Engineer: How does a nanobody grip a site that mixes greasy side chains with charged ones and with backbone groups that need hydrogen-bond partners? That is the problem posed by this SRPBCC domain-containing protein from Actinomycetota.

The target sequence is: MAENLAALRFTRRYGASLEEVWQVLTDPASISRWLGPPADVDARMRTVEPGRVLELDWTRRGEGGSLVRLELAPDGAGTVLVLDHSRLEARVCMGYFGFWTPRLDRFGAELREGRR

The starting nanobody is: EVQLVESGGGVVQPGGSLRLSCAASGFTVSNVTMYWYRQAAGIERELIATIFISGSLYYVDSVKGRFTISRDNSENTMYLQMNSLRAEDTGLYYCARPHDYYYGAVYWGQGTLVTVSS

In silico complex, binder last:
């Protein structure tokens, strides 16, 4: 039986502008606060299109490599963020639902603290 | 190769001013987001100011109104104008930019020392 690859998609809507969202995505201090120091993850930037796309080659100990794509689009004066985590082994997919949900909540908190 | 060289640190009295410079090579300062961090003895480095590609600015509350970040593309240099300096501003000041490959990592300069004392 062929191995099945899985994917997760998260969509978040923010009042913050594209620039503000991009700041939180790319500022190392912000990344440390919302994503944390993932001790067993190596995330390499594959594609960077400022204000629009960030793609990461995602390697975690005990997993095959996977792809994280974050894409921003305008939503009026605000922003829609879509996070796609693809090329996941099916056995770890639900774990990543639990991984991303609280981190995206912290991401939103970072934006609220920085808003004026 | 990416290089960042800070300069302009020194000893200054409270209420005084200094201008720090971050000379960049291997990239254009206006093409990346750039940062100023500082580190007091025994404390982790803290972000204090950001200049985004767009030219938009961010400051932490403790420096807002006293410090001004800027850049000069013709000199490929970022600046930090520090006014109304206080003893708690003493520390090593670093410029930084995001790493090209590793998410969340940065390229750091070597730092320039600012001492605010009588």
């Amino acid at each position: 039986m062929a191995e099945n690859l899985a994917a997760l998609r998260f969509t978040r809507r923010y009042g913050a502008s594209l620039e503000e969202v991009w700041q939180v995505l790319t500022d190392p201090a912000s990344i440390s606060r919302w994503l944390g120091p993932p001790a067993d993850v190596d995330a390499r930037m594959r594609t960077v299109e400022p204000g629009r796309v960030l793609e990461l080659d995602w390697t975690r100990r005990g997993e095959g490599g996977s792809l994280v794509r974050l894409e921003l689009a305008p939503d009026g004066a605000g922003t829609v963020l879509v996070l796609d985590h693809s090329r996941l082994e099916a056995r770890v997919c639900m774990g990543y639902f639990g991984f991303w949900t609280p981190r995206l909540d912290r991401f939103g908190a970072e934006l609220r603290e920085g808003r004026r | 190769e990416v290089q960042l060289v800070e300069s302009g640190g020194g000893v200054v009295q409270p209420g005084g001013s200094l201008r720090l410079s971050c000379a960049a090579s291997g990239f254009t300062v206006s093409n990346v987001t750039m940062y100023w961090y500082r580190q007091a003895a025994g404390i982790e480095r803290e972000l204090i100011a950001t200049i985004f590609i767009s030219g938009s600015l961010y400051y932490v509350d403790s420096v807002k109104g006293r410090f001004t970040i800027s850049r000069d593309n013709s000199e490929n240099t970022m600046y930090l104008q520090m006014n109304s300096l206080r003893a708690e501003d003493t520390g090593l000041y670093y410029c930084a930019r995001p790493h090209d490959y590793y998410y969340g990592a940065v390229y750091w300069g070597q730092g320039t020392l600012v001492t605010v004392s009588s």

Analyst: Every effect on binding here, like every structure, is a computational judgment from a prediction model, not a measurement. Numbering is sequential along each chain. At the start, the binder's CDR3 loop pairs with the backbone of a target strand at Ala43 and Met45, and sets its Tyr103 among hydrophobic helix and strand residues.

Engineer: What does His99→Tyr do in CDR3?

Analyst: It comes out far behind in the prediction. Histidine only grazes target Met45, and with tyrosine no reliable binding arrangement emerges. The larger ring may disturb the loop, but the contacts don't show why.

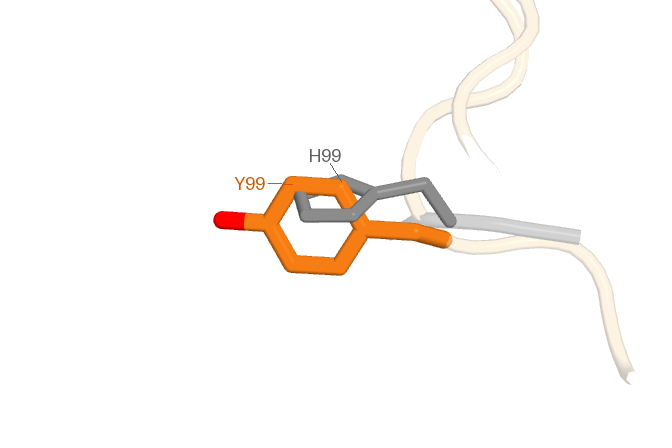
His99→Tyr is overlaid on the parent's pose, with the old side chain gray, the new one orange, and no target residue (blue in close-ups) near enough to draw. Here and below, any dashes link polar atoms that lie close in one sampled model; only those that persist from model to model count as bonds in the text.

Engineer: And Tyr35→Leu/Tyr58→Asn/Tyr103→Phe, one swap in each CDR?

Analyst: Predicted binding is far weaker, with no dependable placement. In the parent sequence, Tyr35 and Tyr103 hydrogen-bond to the backbone of target Thr26 and Leu25, respectively, while Tyr58 brushes target Gln23. Removing those hydrogen-bond donors could matter, but no swap can be blamed alone.

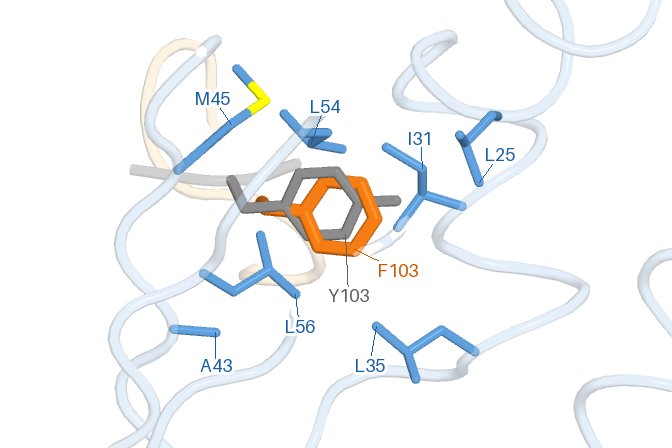
Tyr103→Phe is shown among target Leu25, Ile31, Leu35, Ala43, Met45, Leu54 and Leu56.

Engineer: What about Tyr102→Arg in CDR3?

Analyst: This is a better predicted binder and becomes the parent sequence. Tyrosine rests against target Arg44, whereas arginine puts a like charge near it, which hardly explains a gain. Binder Tyr101 now lies against Arg44 and may compensate.

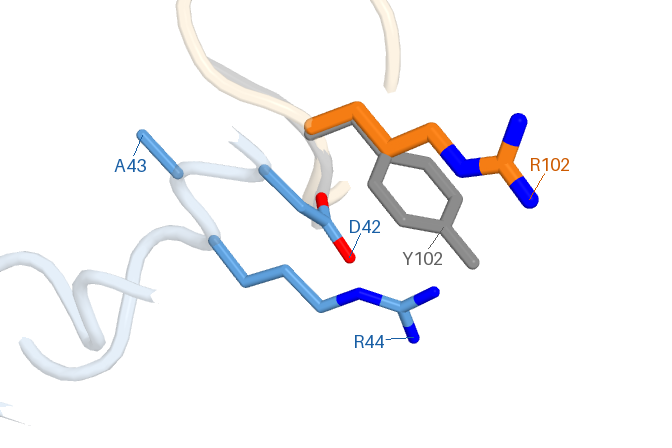
Tyr102→Arg appears beside target Asp42, Ala43 and Arg44.

Engineer: Further along that loop, Val106→Tyr?

Analyst: It comes out ahead in the prediction and is kept. Both side chains touch target Pro28, but tyrosine also hydrogen-bonds to the backbone of Ala29. Reaching more of that helix probably helps.

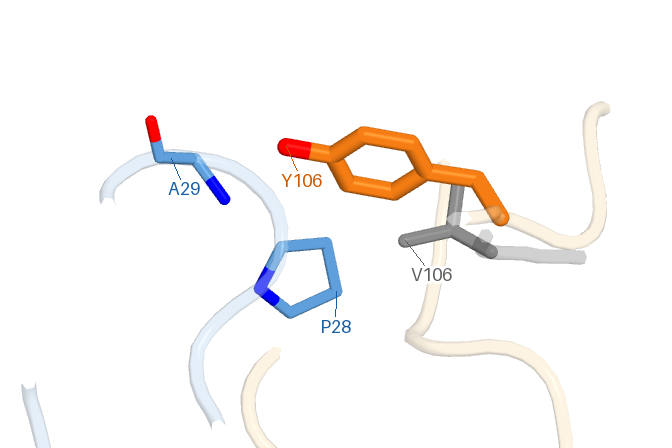
Val106→Tyr is drawn with target Pro28 and Ala29.

Engineer: How does Ser56→Asp/Tyr58→Thr/Tyr101→Gly fare?

Analyst: Predicted binding is weaker. In CDR2, position 56 has no lasting contact either way, and position 58 loses a contact with target Arg116. Gly101 retains the backbone bond to target Met45 but gives up packing against Arg44, which binder Arg102 takes over. The swaps' effects can't be separated.

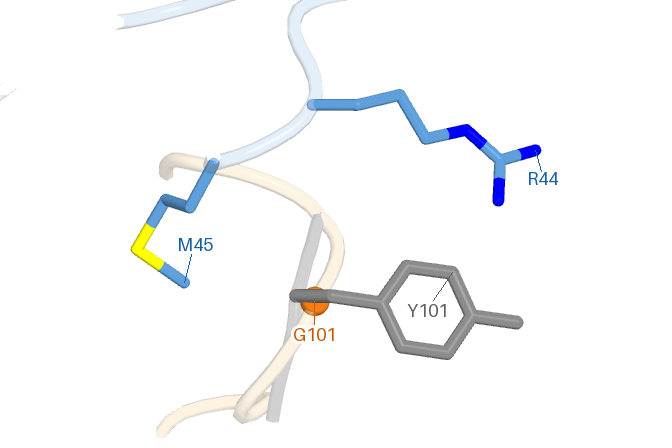
Tyr101→Gly is shown with target Arg44 and Met45.

Engineer: And Asn31→Ser in CDR1?

Analyst: The prediction is essentially unchanged. Neither residue consistently touches the target, and the parent sequence keeps asparagine.

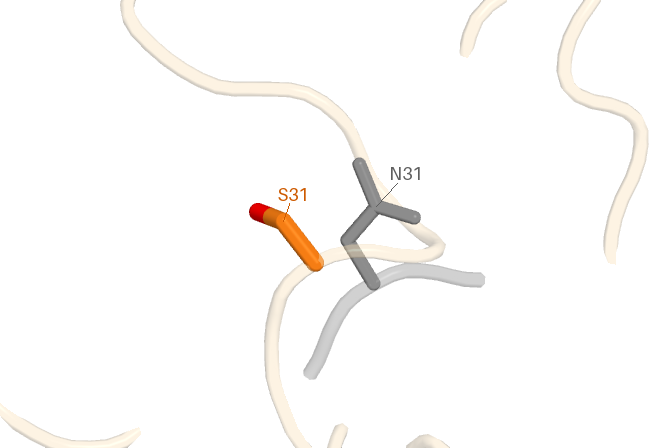
Asn31→Ser appears with no target residue close enough to draw.

Engineer: What happens with Thr33→Ser/Phe52→Tyr/Tyr103→Trp?

Analyst: This candidate comes out far ahead in the prediction, and all three swaps carry forward. Position 33 in CDR1 makes no steady contact before or after. In CDR2, the ring at 52 moves from target Arg116 to Gln23, and binder Tyr58 also leaves Arg116.

Trp103 preserves the hydrogen bonds to the backbone of target Leu25 and Ala43. It still meets target Ile31, Leu35, Met45, Leu54 and Leu56, and adds Trp34 and Trp58. An indole plausibly fills this hydrophobic pocket more fully while still offering a donor, though the gain belongs to the swaps together.

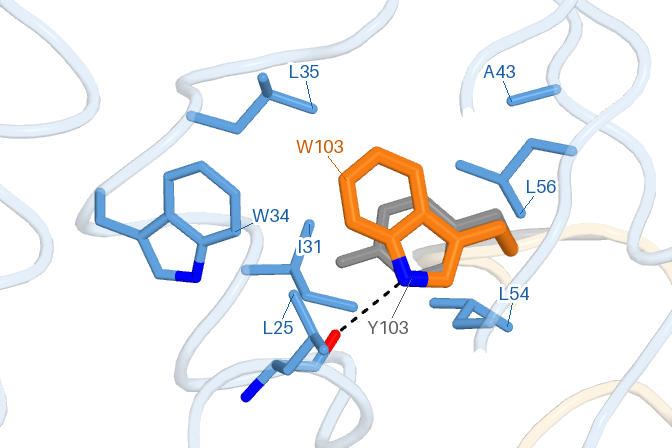
Tyr103→Trp sits among target Leu25, Ile31, Trp34, Leu35, Ala43, Leu54 and Leu56.

Engineer: Around it in CDR3, Asp100→Glu/Gly104→His/Ala105→Leu?

Analyst: That is a much poorer predicted binder. Positions 100 and 105 still only skim target Met45 and Pro28. Where glycine grazes target Pro28 and Ile31, histidine presses against Pro38 and Val41 and hydrogen-bonds to the latter's backbone. However, binder Trp103 loses its packing with target Met45, and binder Tyr101 with target Arg44. Added bulk may be unseating the loop.

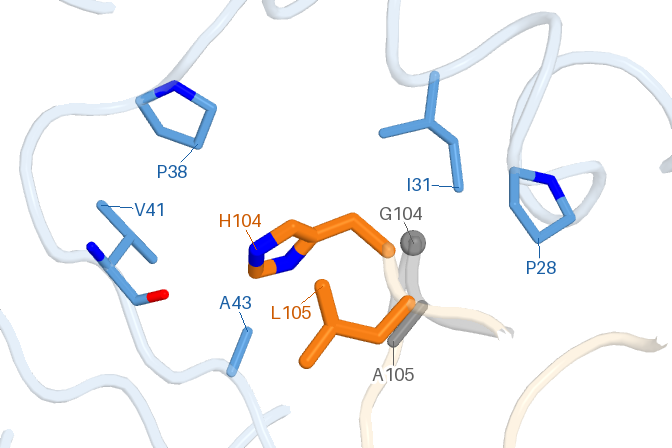
Gly104→His/Ala105→Leu is drawn with target Pro28, Ile31, Pro38, Val41 and Ala43.

Engineer: What does Tyr106→Leu do?

Analyst: It falls behind in the prediction. Leucine still covers target Pro28 but loses the bond to Ala29, suggesting that covering the proline is only part of this position's job.

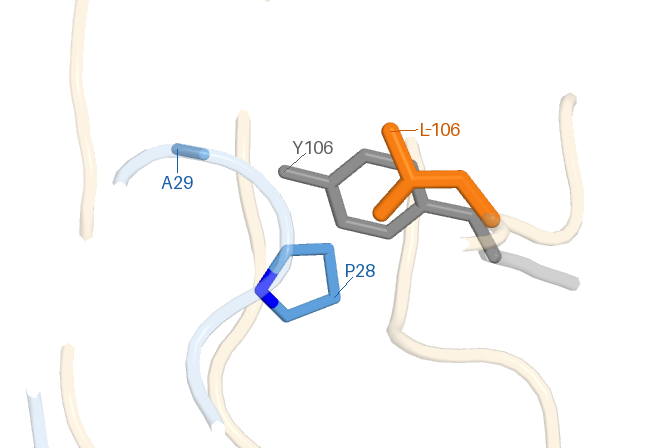
Tyr106→Leu appears beside target Pro28 and Ala29.

Engineer: And Tyr106→Phe?

Analyst: Predicted binding is about level, and tyrosine stays. Phenylalanine loses the hydrogen bond but lies against both target Pro28 and Ala29. The ring's reach therefore seems more important than the hydroxyl.

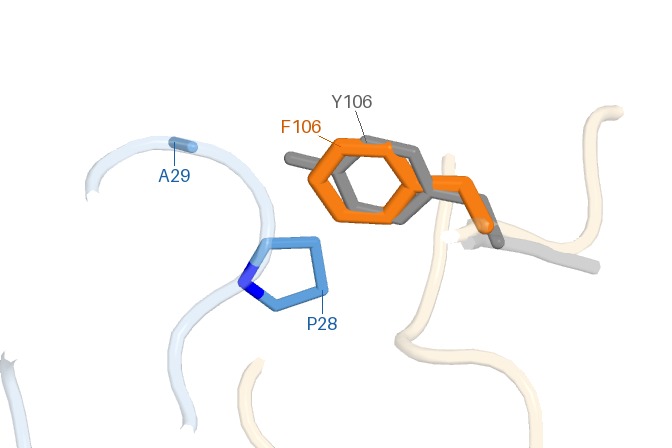
Tyr106→Phe is shown with target Pro28 and Ala29.

Engineer: How about Trp103→Val?

Analyst: Predicted binding is far weaker. Valine touches target Ile31, Ala43 and Met45, but loses both hydrogen bonds and no longer reaches Trp34, Leu35, Leu54, Leu56 or Trp58. A short hydrophobic side chain apparently leaves too much of the pocket empty.

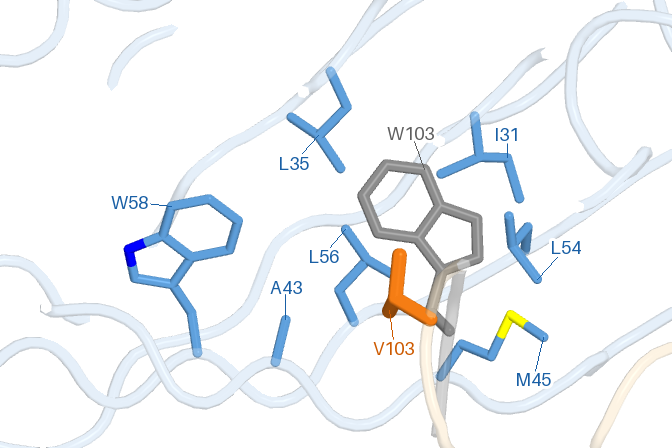
Tryptophan and valine at binder position 103 (Trp103→Val) sit among target Ile31, Leu35, Ala43, Met45, Leu54, Leu56 and Trp58.

Engineer: In the binder's CDR2, Tyr58→Ile?

Analyst: It is a poorer predicted binder. Neither residue holds a steady contact with the target here, so the contacts leave this unexplained.

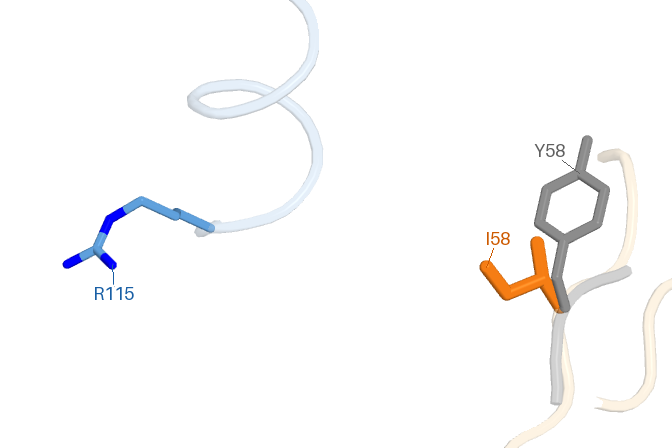
Tyr58→Ile is drawn with target Arg115.

Engineer: What about Gly104→Glu?

Analyst: It comes out far behind in the prediction. Glycine lightly touches target Pro28 and Ile31, while glutamate yields no trustworthy complex. As with the histidine candidate, there may be too little room beside binder Trp103, or the loop may need glycine's backbone freedom.

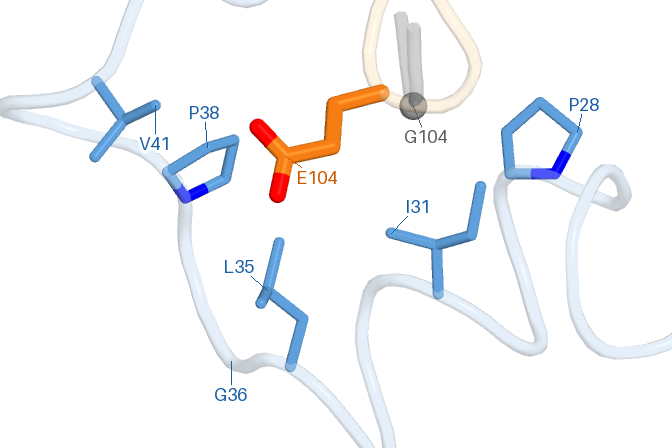
Gly104→Glu is overlaid on the parent's pose with target Pro28, Ile31, Leu35, Gly36, Pro38 and Val41.

Engineer: And Tyr101→Thr?

Analyst: The prediction hardly moves, so the parent sequence stands. Threonine keeps the backbone bond to target Met45, which needs no particular side chain. It loses the packing against target Arg44, but binder Arg102 picks that up.

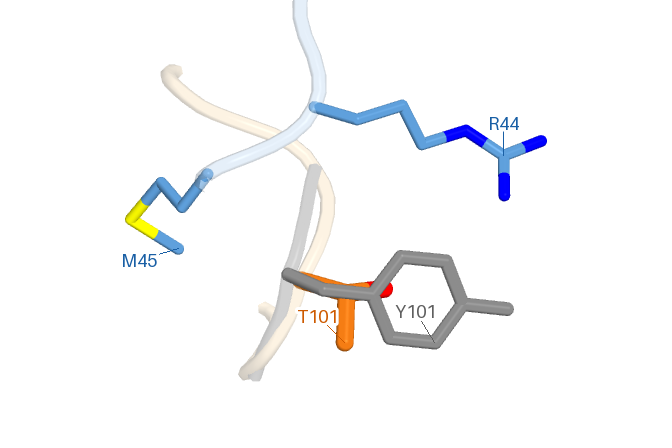
Tyr101→Thr appears with target Arg44 and Met45.

Engineer: How does Asp100→Glu/Tyr101→Val/Tyr106→Leu compare?

Analyst: Its predicted binding is weaker. Position 100 still skims target Met45, Val101 keeps tyrosine's contacts, and binder Arg102 gains packing against target Arg44. Leu106 loses the bond to target Ala29 and, being unfavorable alone, is the likeliest cause.

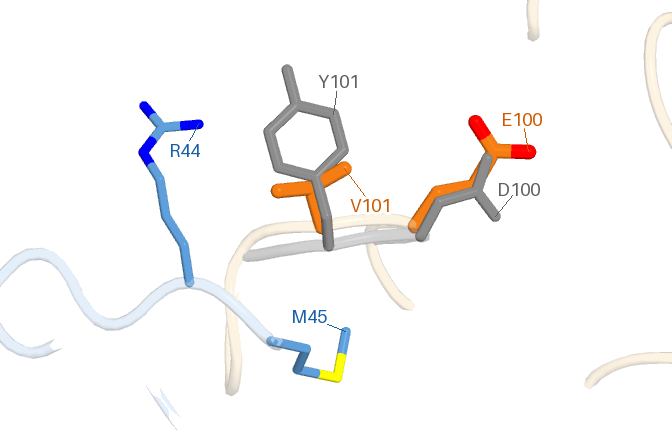
Asp100→Glu/Tyr101→Val is shown beside target Arg44 and Met45.

Engineer: And Tyr101→Val by itself?

Analyst: It roughly ties in the prediction and isn't adopted. Like tyrosine, valine leans on target Arg44 and pairs with the Met45 backbone. That points to the other swaps as the previous candidate's problem.

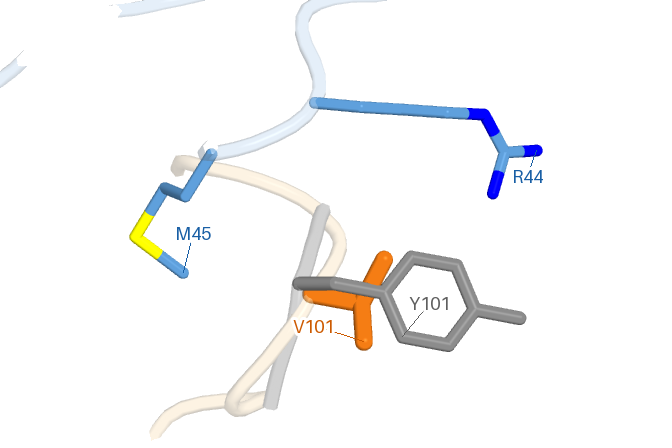
Tyr101→Val is drawn with target Arg44 and Met45.

Engineer: What does Pro98→Val do, near the base of CDR3?

Analyst: It comes out behind in the prediction. Both residues touch target Pro28, so the contacts offer no explanation. Proline's rigidity may help shape the loop.

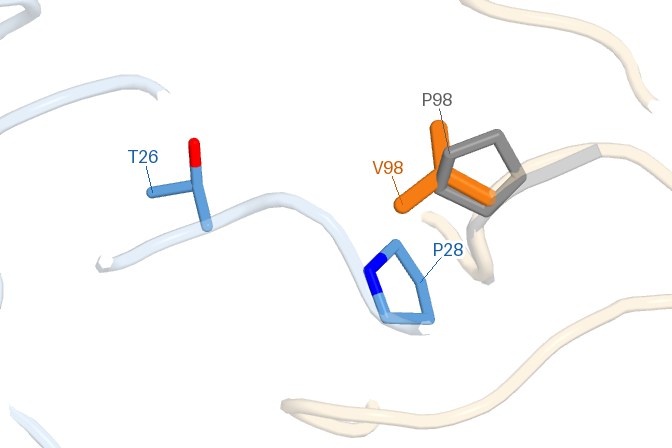
Pro98→Val appears beside target Thr26 and Pro28.

Engineer: Which candidate is best overall?

Analyst: The one carrying Thr33→Ser/Phe52→Tyr/Tyr102→Arg/Tyr103→Trp/Val106→Tyr, a far better predicted binder than the start.

Its sequence is: EVQLVESGGGVVQPGGSLRLSCAASGFTVSNVSMYWYRQAAGIERELIATIYISGSLYYVDSVKGRFTISRDNSENTMYLQMNSLRAEDTGLYYCARPHDYRWGAYYWGQGTLVTVSS

Its interface is confidently modelled. Binder Arg102 forms a salt bridge with target Asp42, which may offset the nearby like charge, and binder Tyr35 hydrogen-bonds to target Asp27.

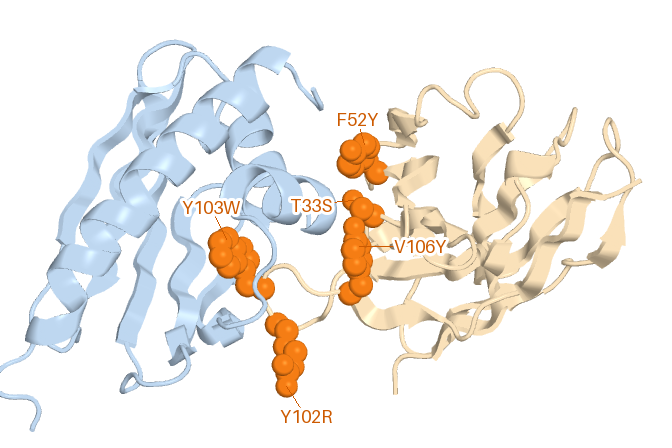
The whole final complex shows the target pale blue, the binder pale orange, and side chains that differ from the start as orange spheres.

Engineer: So what does this target want from a binder?

Analyst: The predictions favor a CDR3 that pairs with the backbone of target Ala43 and Met45 and fills the pocket from position 103 with a large aromatic hydrogen-bond donor, tryptophan in the best candidate. Around it they favor Gly104, Pro98, arginine over tyrosine at 102, and an aromatic ring at 106 spanning target Pro28 and Ala29. Binder Tyr35 and Tyr52 supply flanking contacts, while 101 accepts tyrosine, threonine or valine. The predictions argue against shrinking 103, adding bulk at 99 or 104, and trading the binder's rings at 58 or 106 for aliphatic side chains.